The target was a DUF4178 domain-containing protein from Bacteroidota, or possibly one domain of it: MGKKIKTEIIPLRGLTTIQFGDTTEQVEFLLGPPEETEVIDPIEEGGFPTLVYYYWDECITFFFNQSAEKPFLIAMETDDLKATLLDERIFKMKPDEIVSLMASQKLFDYEKETEDWGEVRYTWEEWNIDFYFDKNKLSVVNWSAILDAEGKVFIPDEPIRW

The starting design was a 74-residue minibinder: MSLEERLRRRFYRAVDQQLKLYAQARGGDGDAREYYNRRRSNGQVDEIVEKLAERWEDGDGRRLLERLLERKDR

Predicted starting complex, target first:
Amino acid sequence: MGKKIKTEIIPLRGLTTIQFGDTTEQVEFLLGPPEETEVIDPIEEGGFPTLVYYYWDECITFFFNQSAEKPFLIAMETDDLKATLLDERIFKMKPDEIVSLMASQKLFDYEKETEDWGEVRYTWEEWNIDFYFDKNKLSVVNWSAILDAEGKVFIPDEPIRW
Amino acid sequence: MSLEERLRRRFYRAVDQQLKLYAQARGGDGDAREYYNRRRSNGQVDEIVEKLAERWEDGDGRRLLERLLERKDR
Repeated sequence: MGKKIKTEIIPLRGLTTIQFGDTTEQVEFLLGPPEETEVIDPIEEGGFPTLVYYYWDECITFFFNQSAEKPFLIAMETDDLKATLLDERIFKMKPDEIVSLMASQKLFDYEKETEDWGEVRYTWEEWNIDFYFDKNKLSVVNWSAILDAEGKVFIPDEPIRW
Repeated sequence: MSLEERLRRRFYRAVDQQLKLYAQARGGDGDAREYYNRRRSNGQVDEIVEKLAERWEDGDGRRLLERLLERKDR
């Protein structure tokens, strides 16, 4: 159980109140302990384990790089129907509306792929953001940090789109 | 769709994200999506997802997921 927060998506940075690079203690200070946790083992030798925090009531999942002594936040995923991106309620949008929203930020290049499990994924690599649609209904949004060559979170100094 | 199918979708997305960030940390060792697809085609991703799903198939984990799915009913 944790406090309700607003899922205001800020690509490459996180949320308004929780940002990539935050520690597990910083997230727990705001939301309390996670309702459930998971560790995803690295697929390859030299990879990093990923610590996953589930907040079912908040409809948010946090992904932490657990290779360091203090795990740090590297990605988020949400199915919060009230989530916003650029002040728009994106879970009310069809795929073409999402494409138009991103184009309004001059993000014209995206990848569209149908996953083996049937969802259609739209990816804007420039913002490290994925939109998954199930039968034209947005089901999940996933966004992540950019990591530098040392594997640390890199947060752009300028607004996401100039 | 079934609880198991929804759980597996979540795990596949989580593994894809891990591989994307891993590829970025290695300094651009190819397209992260190509890297994921290679690991999918040789069964490595499926093995991880199956292990994750098995941890959730019984007991309190299953009940929590069932309640989550009921809450998402729109």

The site was a surface of target strands and loops, mixing hydrophobic patches with many acidic side chains. Binder helix 1 lay across target Phe63, Ile74 and Ala75, with binder Arg9 and Arg13 forming salt bridges nearby. The target loop bearing Ile43 and Glu44 met binder helices 1, 2 and 3, while helix 4 reached target Trp56. All structures here were computed, and every outcome was inferred from them rather than measured.

## Mutant 1: D16S

In this binder, D16S boosted predicted binding over the starting design. Asp16, on binder helix 1, had sat close to target Asp130, whereas serine made no lasting contact. The likely benefit was relief of repulsion between negative charges. This mutant became the running best.

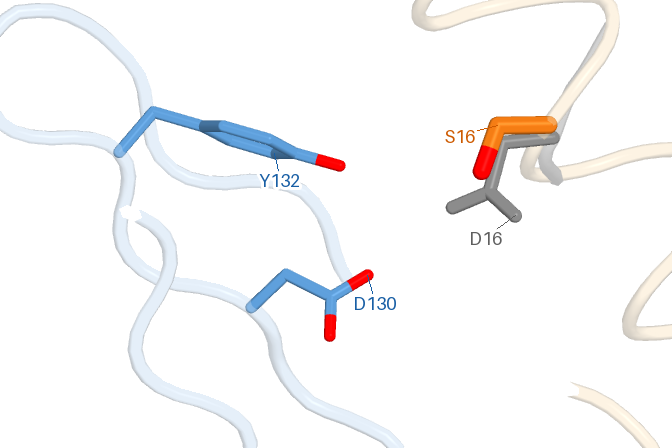
D16S beside target Asp130 and Tyr132, with the old side chain gray, the new one orange and target residues blue. The close-ups each come from a single predicted structure, whose polar contacts are dashed; the text follows the consensus of the predictions, so the two can differ.

## Mutant 2: K20L, A25S, Y36E, L64F

Together, K20L, A25S, Y36E and L64F were predicted to be strongly unfavorable. Binder Leu20 gave up the lysine's salt bridge to target Asp130, and binder Glu36 lost a glancing contact with target Trp117. Binder Ser25 still touched target Leu147, while Phe64 on helix 4 added packing against target Tyr54 and Trp56. The lost bridge may have outweighed that packing, although no mutation was isolated. None was kept.

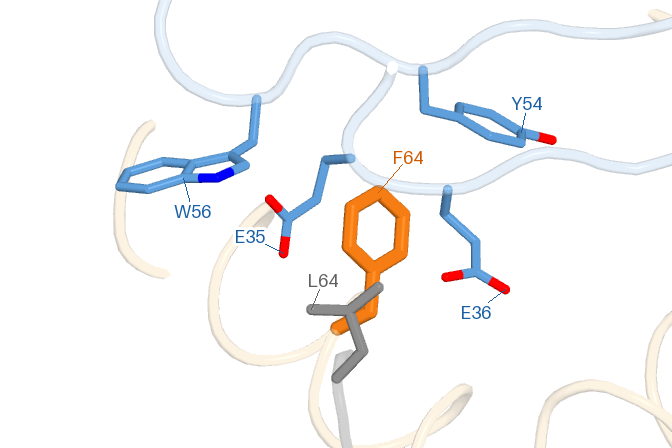
L64F with target Glu35, Glu36, Tyr54 and Trp56.

## Mutant 3: R39M, K72S

The outcome of R39M with K72S was a predicted gain in binding. Arg39, on binder helix 2, had packed against target Ile43 and paired with target Glu44; methionine only grazed them. Binder Ser72 gave up a salt bridge to target Asp79. Those losses do not explain a gain, but binder Gln18 acquired contacts with target Ile40 and the Asp41 backbone, perhaps reflecting a better fit there. Both mutations entered the running best.

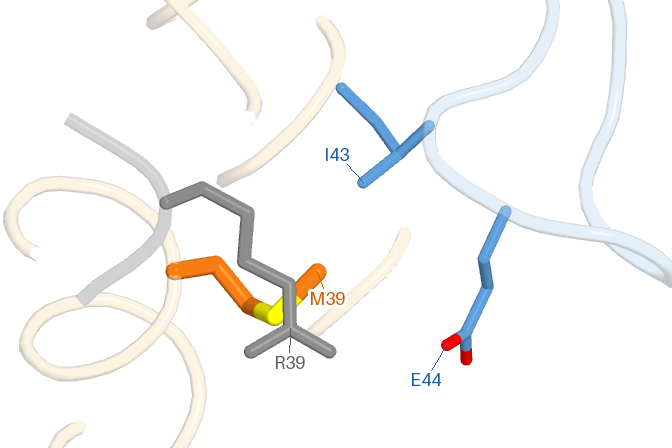
R39M with target Ile43 and Glu44.

## Mutant 4: Y12E, Q17L, A25V, Q44K

The combination of Y12E, Q17L, A25V and Q44K strengthened modelled binding. On binder helix 1, Leu17 added target Phe63 to the glutamine's contacts with target Ala75 and Asn142. Binder Val25 reached target Gly151 as well as Leu147, and binder Glu12 rested against target Trp117 as the tyrosine had. Binder Lys44 exchanged a hydrogen bond to the backbone of target Ile43 for packing against that residue. Fuller hydrophobic contact along helix 1 is a plausible reason, but the credit belongs to the set. All four were carried forward.

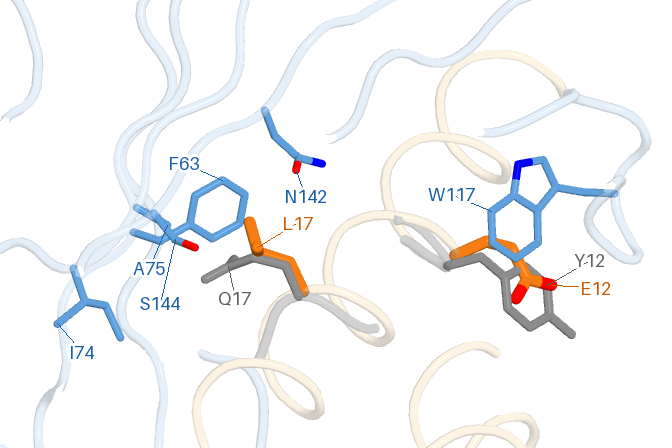
Q17L and Y12E with target residues including Phe63, Ala75, Trp117 and Asn142.

## Mutant 5: L7K, Y22V, Q24M, R40K

L7K, Y22V, Q24M and R40K were unfavorable in the prediction. Binder Tyr22 had lain along the target loop from Ile43 to Phe48 and hydrogen-bonded to its Glu44; the smaller valine reached only target Gly47 and Phe48. Binder Met24 lost hydrogen bonds to the backbone of target Ala145 and Leu147, and binder Lys40 failed to keep the salt bridge to target Asp116. Binder position 7 had no stable contact either way. Any of these losses could have mattered, and the running best stood.

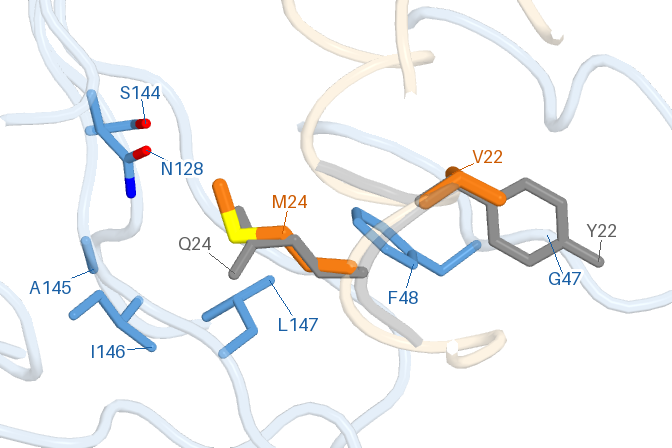
Y22V and Q24M with target residues including Gly47, Phe48, Ala145 and Leu147.

## Mutant 6: R9Q, K20R, Y22L, R40P

The outcome of R9Q, K20R, Y22L and R40P was a large predicted loss of binding. Neutral binder Gln9 lost the salt bridges to target Glu119 and Asp134. Binder Arg20 still paired with target Asp130 but approached the like charge of target Arg121, and binder Leu22 covered less of the target loop. Binder Pro40 let go of target Asp116 and may have distorted helix 2. The causes could not be separated, and the set was dropped.

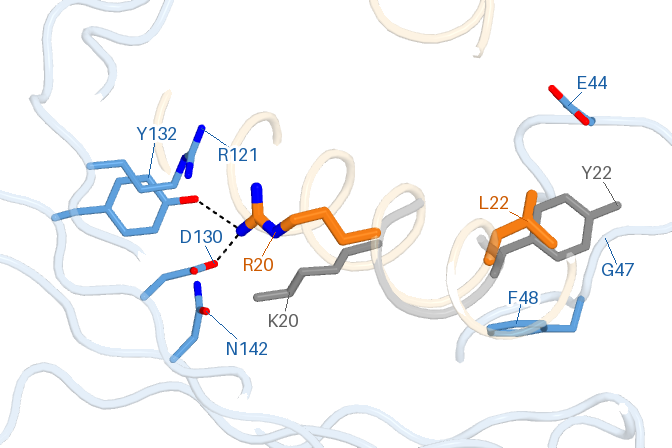
Y22L and K20R with target residues including Glu44, Gly47, Arg121 and Asp130.

## Mutant 7: Y22E, R67N

In this binder, Y22E with R67N reduced expected binding. Binder Glu22 hydrogen-bonded to the backbone of target Ile43 but lost target Glu44 and Gly46. On binder helix 4, Asn67 touched target Trp56 in place of the arginine's salt bridge to target Glu36. Both mutations made the binder more negative, which may suit an acidic site poorly. Neither was retained.

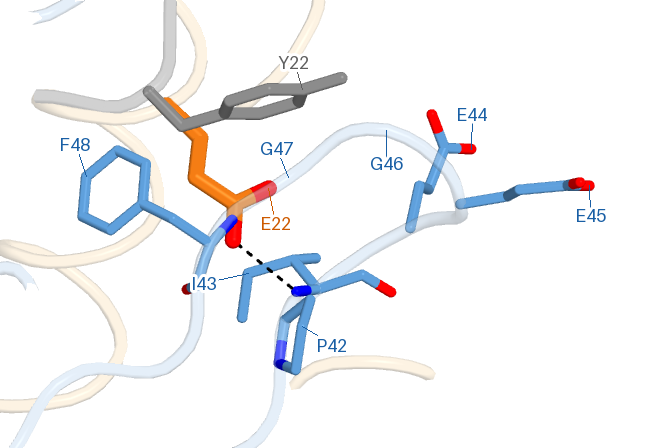
Y22E beside the target loop from Pro42 to Phe48.

## Mutant 8: L19W, L21F, Y22N, Q24M

L19W, L21F, Y22N and Q24M were computed to be highly unfavorable. In the running best, binder Leu19 had touched target Ile43, and binder Leu21 had nestled against target Ile74, Ser144 and Leu147. The mutant enlarged both while replacing the hydrogen-bonding binder Tyr22 and Gln24. It could not be placed reliably on the target, leaving no new contacts to interpret, and was discarded.

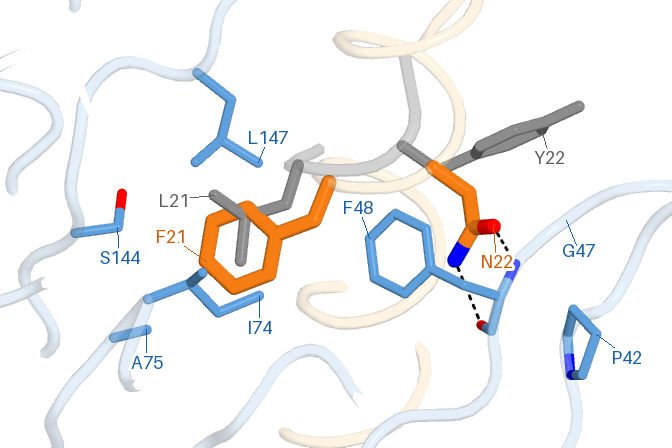
L21F and Y22N with target residues including Phe48, Ile74, Ser144 and Leu147.

## Mutant 9: E12Q

The outcome of E12Q was no real change in predicted binding. Glutamine lay against target Trp117 just as glutamate had, suggesting that this helix 1 contact did not depend on charge. The running best kept its Glu12.

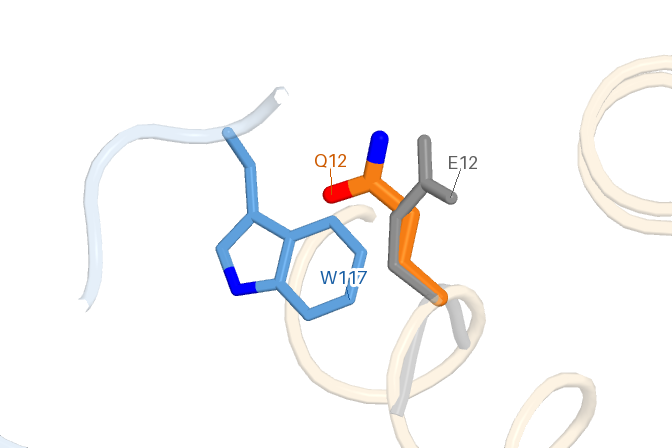
E12Q with target Trp117.

## Mutant 10: V45G, R67N

V45G with R67N sharply reduced modelled binding. Binder Val45 had only brushed target Ile43, and glycine lost even that; binder Asn67 again lacked the bridge to target Glu36. These contacts hardly explain so large a drop. Glycine is a poor helix former, so it may have loosened binder helix 3. The pair was not kept.

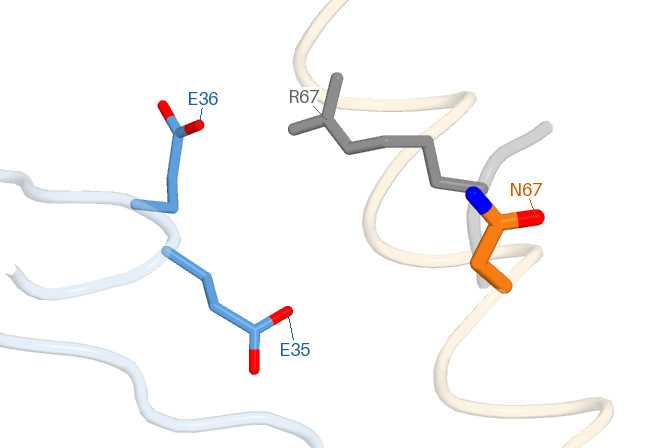
R67N with target Glu35 and Glu36.

## Mutant 11: L21W, V45A

The prediction for L21W with V45A was strongly unfavorable. Binder Trp21 kept target Ile74 and Leu147, and traded target Ser144 for Phe48 and Ala145. Binder Ala45 still skimmed target Ile43. Elsewhere, binder Arg9 and Gln18 lost hydrogen bonds to the backbone of target Trp117 and Ile40, respectively. The bulky ring may have shifted helix 1, or alanine may have weakened the binder's own packing. The running best was unchanged.

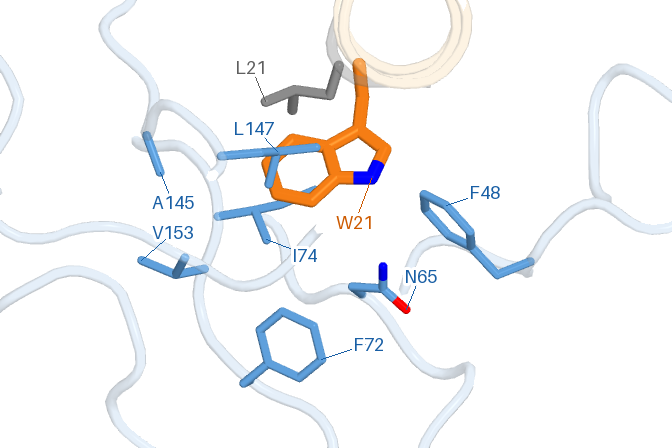
L21W with target residues including Phe48, Ile74, Ala145 and Leu147.

## Mutant 12: Y22E

The outcome of Y22E alone was a loss of predicted binding. As in mutant 7, glutamate found the backbone of target Ile43 but lost target Glu44 and Gly46. Binder Gln18 also lost its hydrogen bond to target Ile40. This acidic, glycine-containing loop probably suited a broad, neutral ring better than a carboxylate, and the binder kept Tyr22.

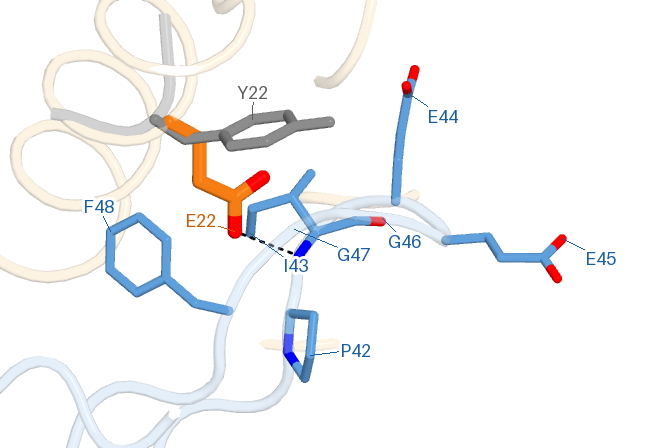
Y22E with target Pro42 through Phe48, including Glu44 and Glu45.

## Mutant 13: F11Y, R13Q, L21F, R55S

Combining F11Y, R13Q, L21F and R55S greatly reduced expected binding. Binder Arg13 had paired with target Glu77 and Glu119, and binder Arg55 with target Glu36 and Glu38, while binder Phe11 had scarcely reached target Tyr54. No trustworthy bound arrangement emerged, so lost charge pairing and crowding at binder position 21 remain conjectures. Nothing was carried forward.

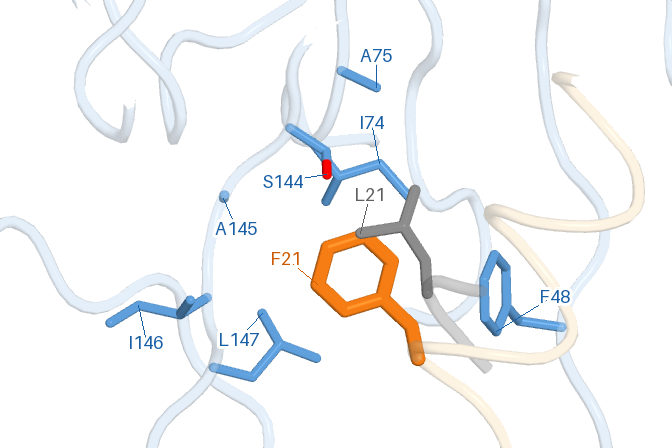
L21F with target residues including Phe48, Ile74, Ser144 and Leu147.

## Mutant 14: L19I, Y22E

L19I with Y22E was predicted to be unfavorable. Binder Ile19 preserved the packing against target Ile43. Binder Glu22 hydrogen-bonded to the backbone of target Ile43 and Phe48 but again lost target Glu44, and binder Gln18 lost its bonds to target Ile40 and Asp41. Y22E alone had fared similarly, so it probably accounted for the result. Neither mutation was adopted.

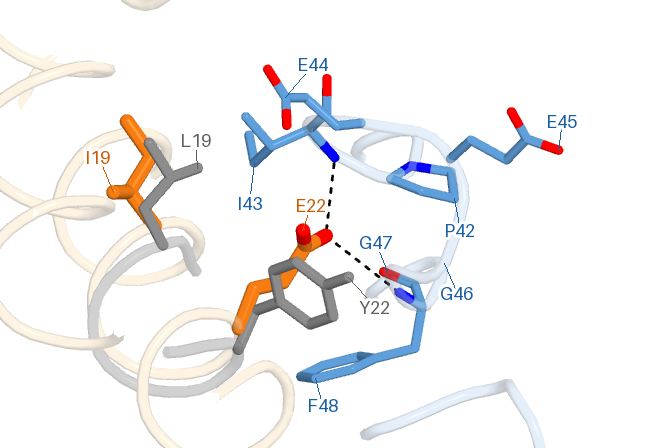
Y22E and L19I beside target Pro42 through Phe48.

## Mutant 15: K51Y, L52I

The outcome of K51Y with L52I was a large loss of computed binding. On binder helix 3, Lys51 had formed a salt bridge with target Asp41, and Leu52 had packed against target Glu38 and Ile40. Tyrosine cannot supply that charge, and branched isoleucine suits a helix less well, but the mutant's placement was too uncertain to confirm either explanation. The running best stood.

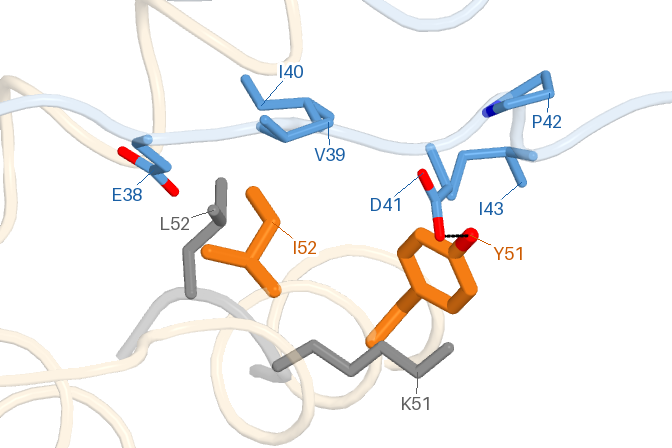
K51Y and L52I with target Glu38 through Ile43.

## Mutant 16: R67N

In this binder, R67N alone did not appreciably alter predicted binding. Asparagine exchanged the salt bridge to target Glu36 for contact with target Trp56, so the bridge appeared dispensable. That points to V45G as the likely source of the drop in mutant 10. The running best kept its Arg67.

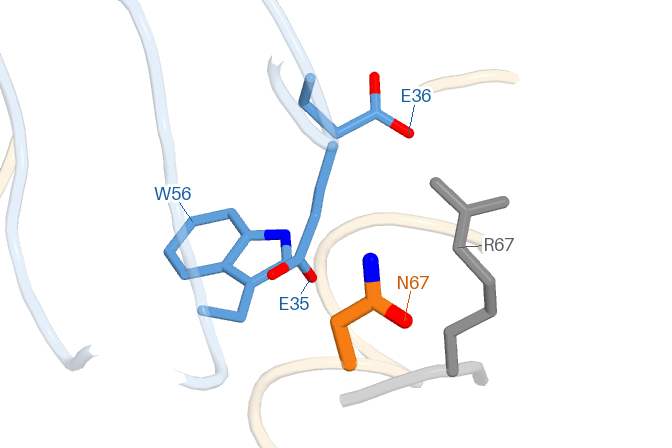
R67N with target Glu35, Glu36 and Trp56.

## The design and its target

The best design overall was mutant 4, carrying Y12E, D16S, Q17L, A25V, R39M, Q44K and K72S. It was predicted to bind far better than the start, with a confidently modelled interface.

Its sequence was: MSLEERLRRRFERAVSLQLKLYAQVRGGDGDAREYYNRMRSNGKVDEIVEKLAERWEDGDGRRLLERLLERSDR

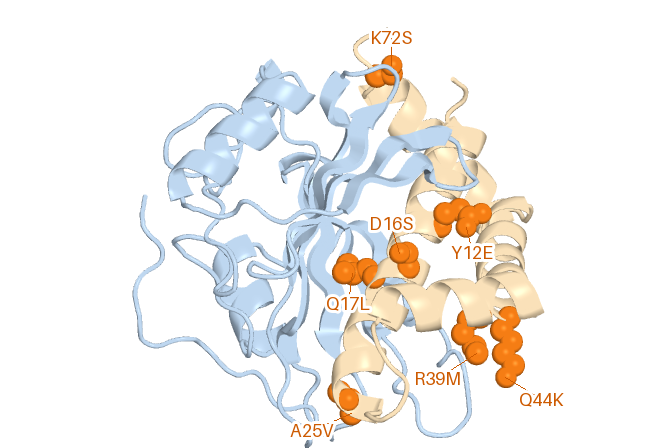
The whole final complex, with the target pale blue, the binder pale orange and side chains that differ from the start as orange spheres.

The predictions favored a binder whose helix 1 carried the interface, with medium-sized hydrophobic side chains at positions 17, 21 and 25 facing target Phe63, Ile74 and Leu147. Tyrosine at binder position 22 had direct support as a partner for the target's Ile43 to Phe48 loop, and binder Gln18 and Gln24 supplied hydrogen bonds to the target backbone. Around these, the favored design kept its positive Arg9, Arg13, Lys20, Arg40, Lys51 and Arg55 opposite target acids, although these were only mutated in groups. Salt bridges from binder positions 39, 67 and 72 appeared expendable.

The predictions argued against acidic side chains at binder position 16, beside target Asp130, and at position 22. More tentatively, since the evidence came from combined mutations, they favored avoiding aromatic bulk at binder position 21 and leaving Val45 and Leu52 intact in binder helix 3.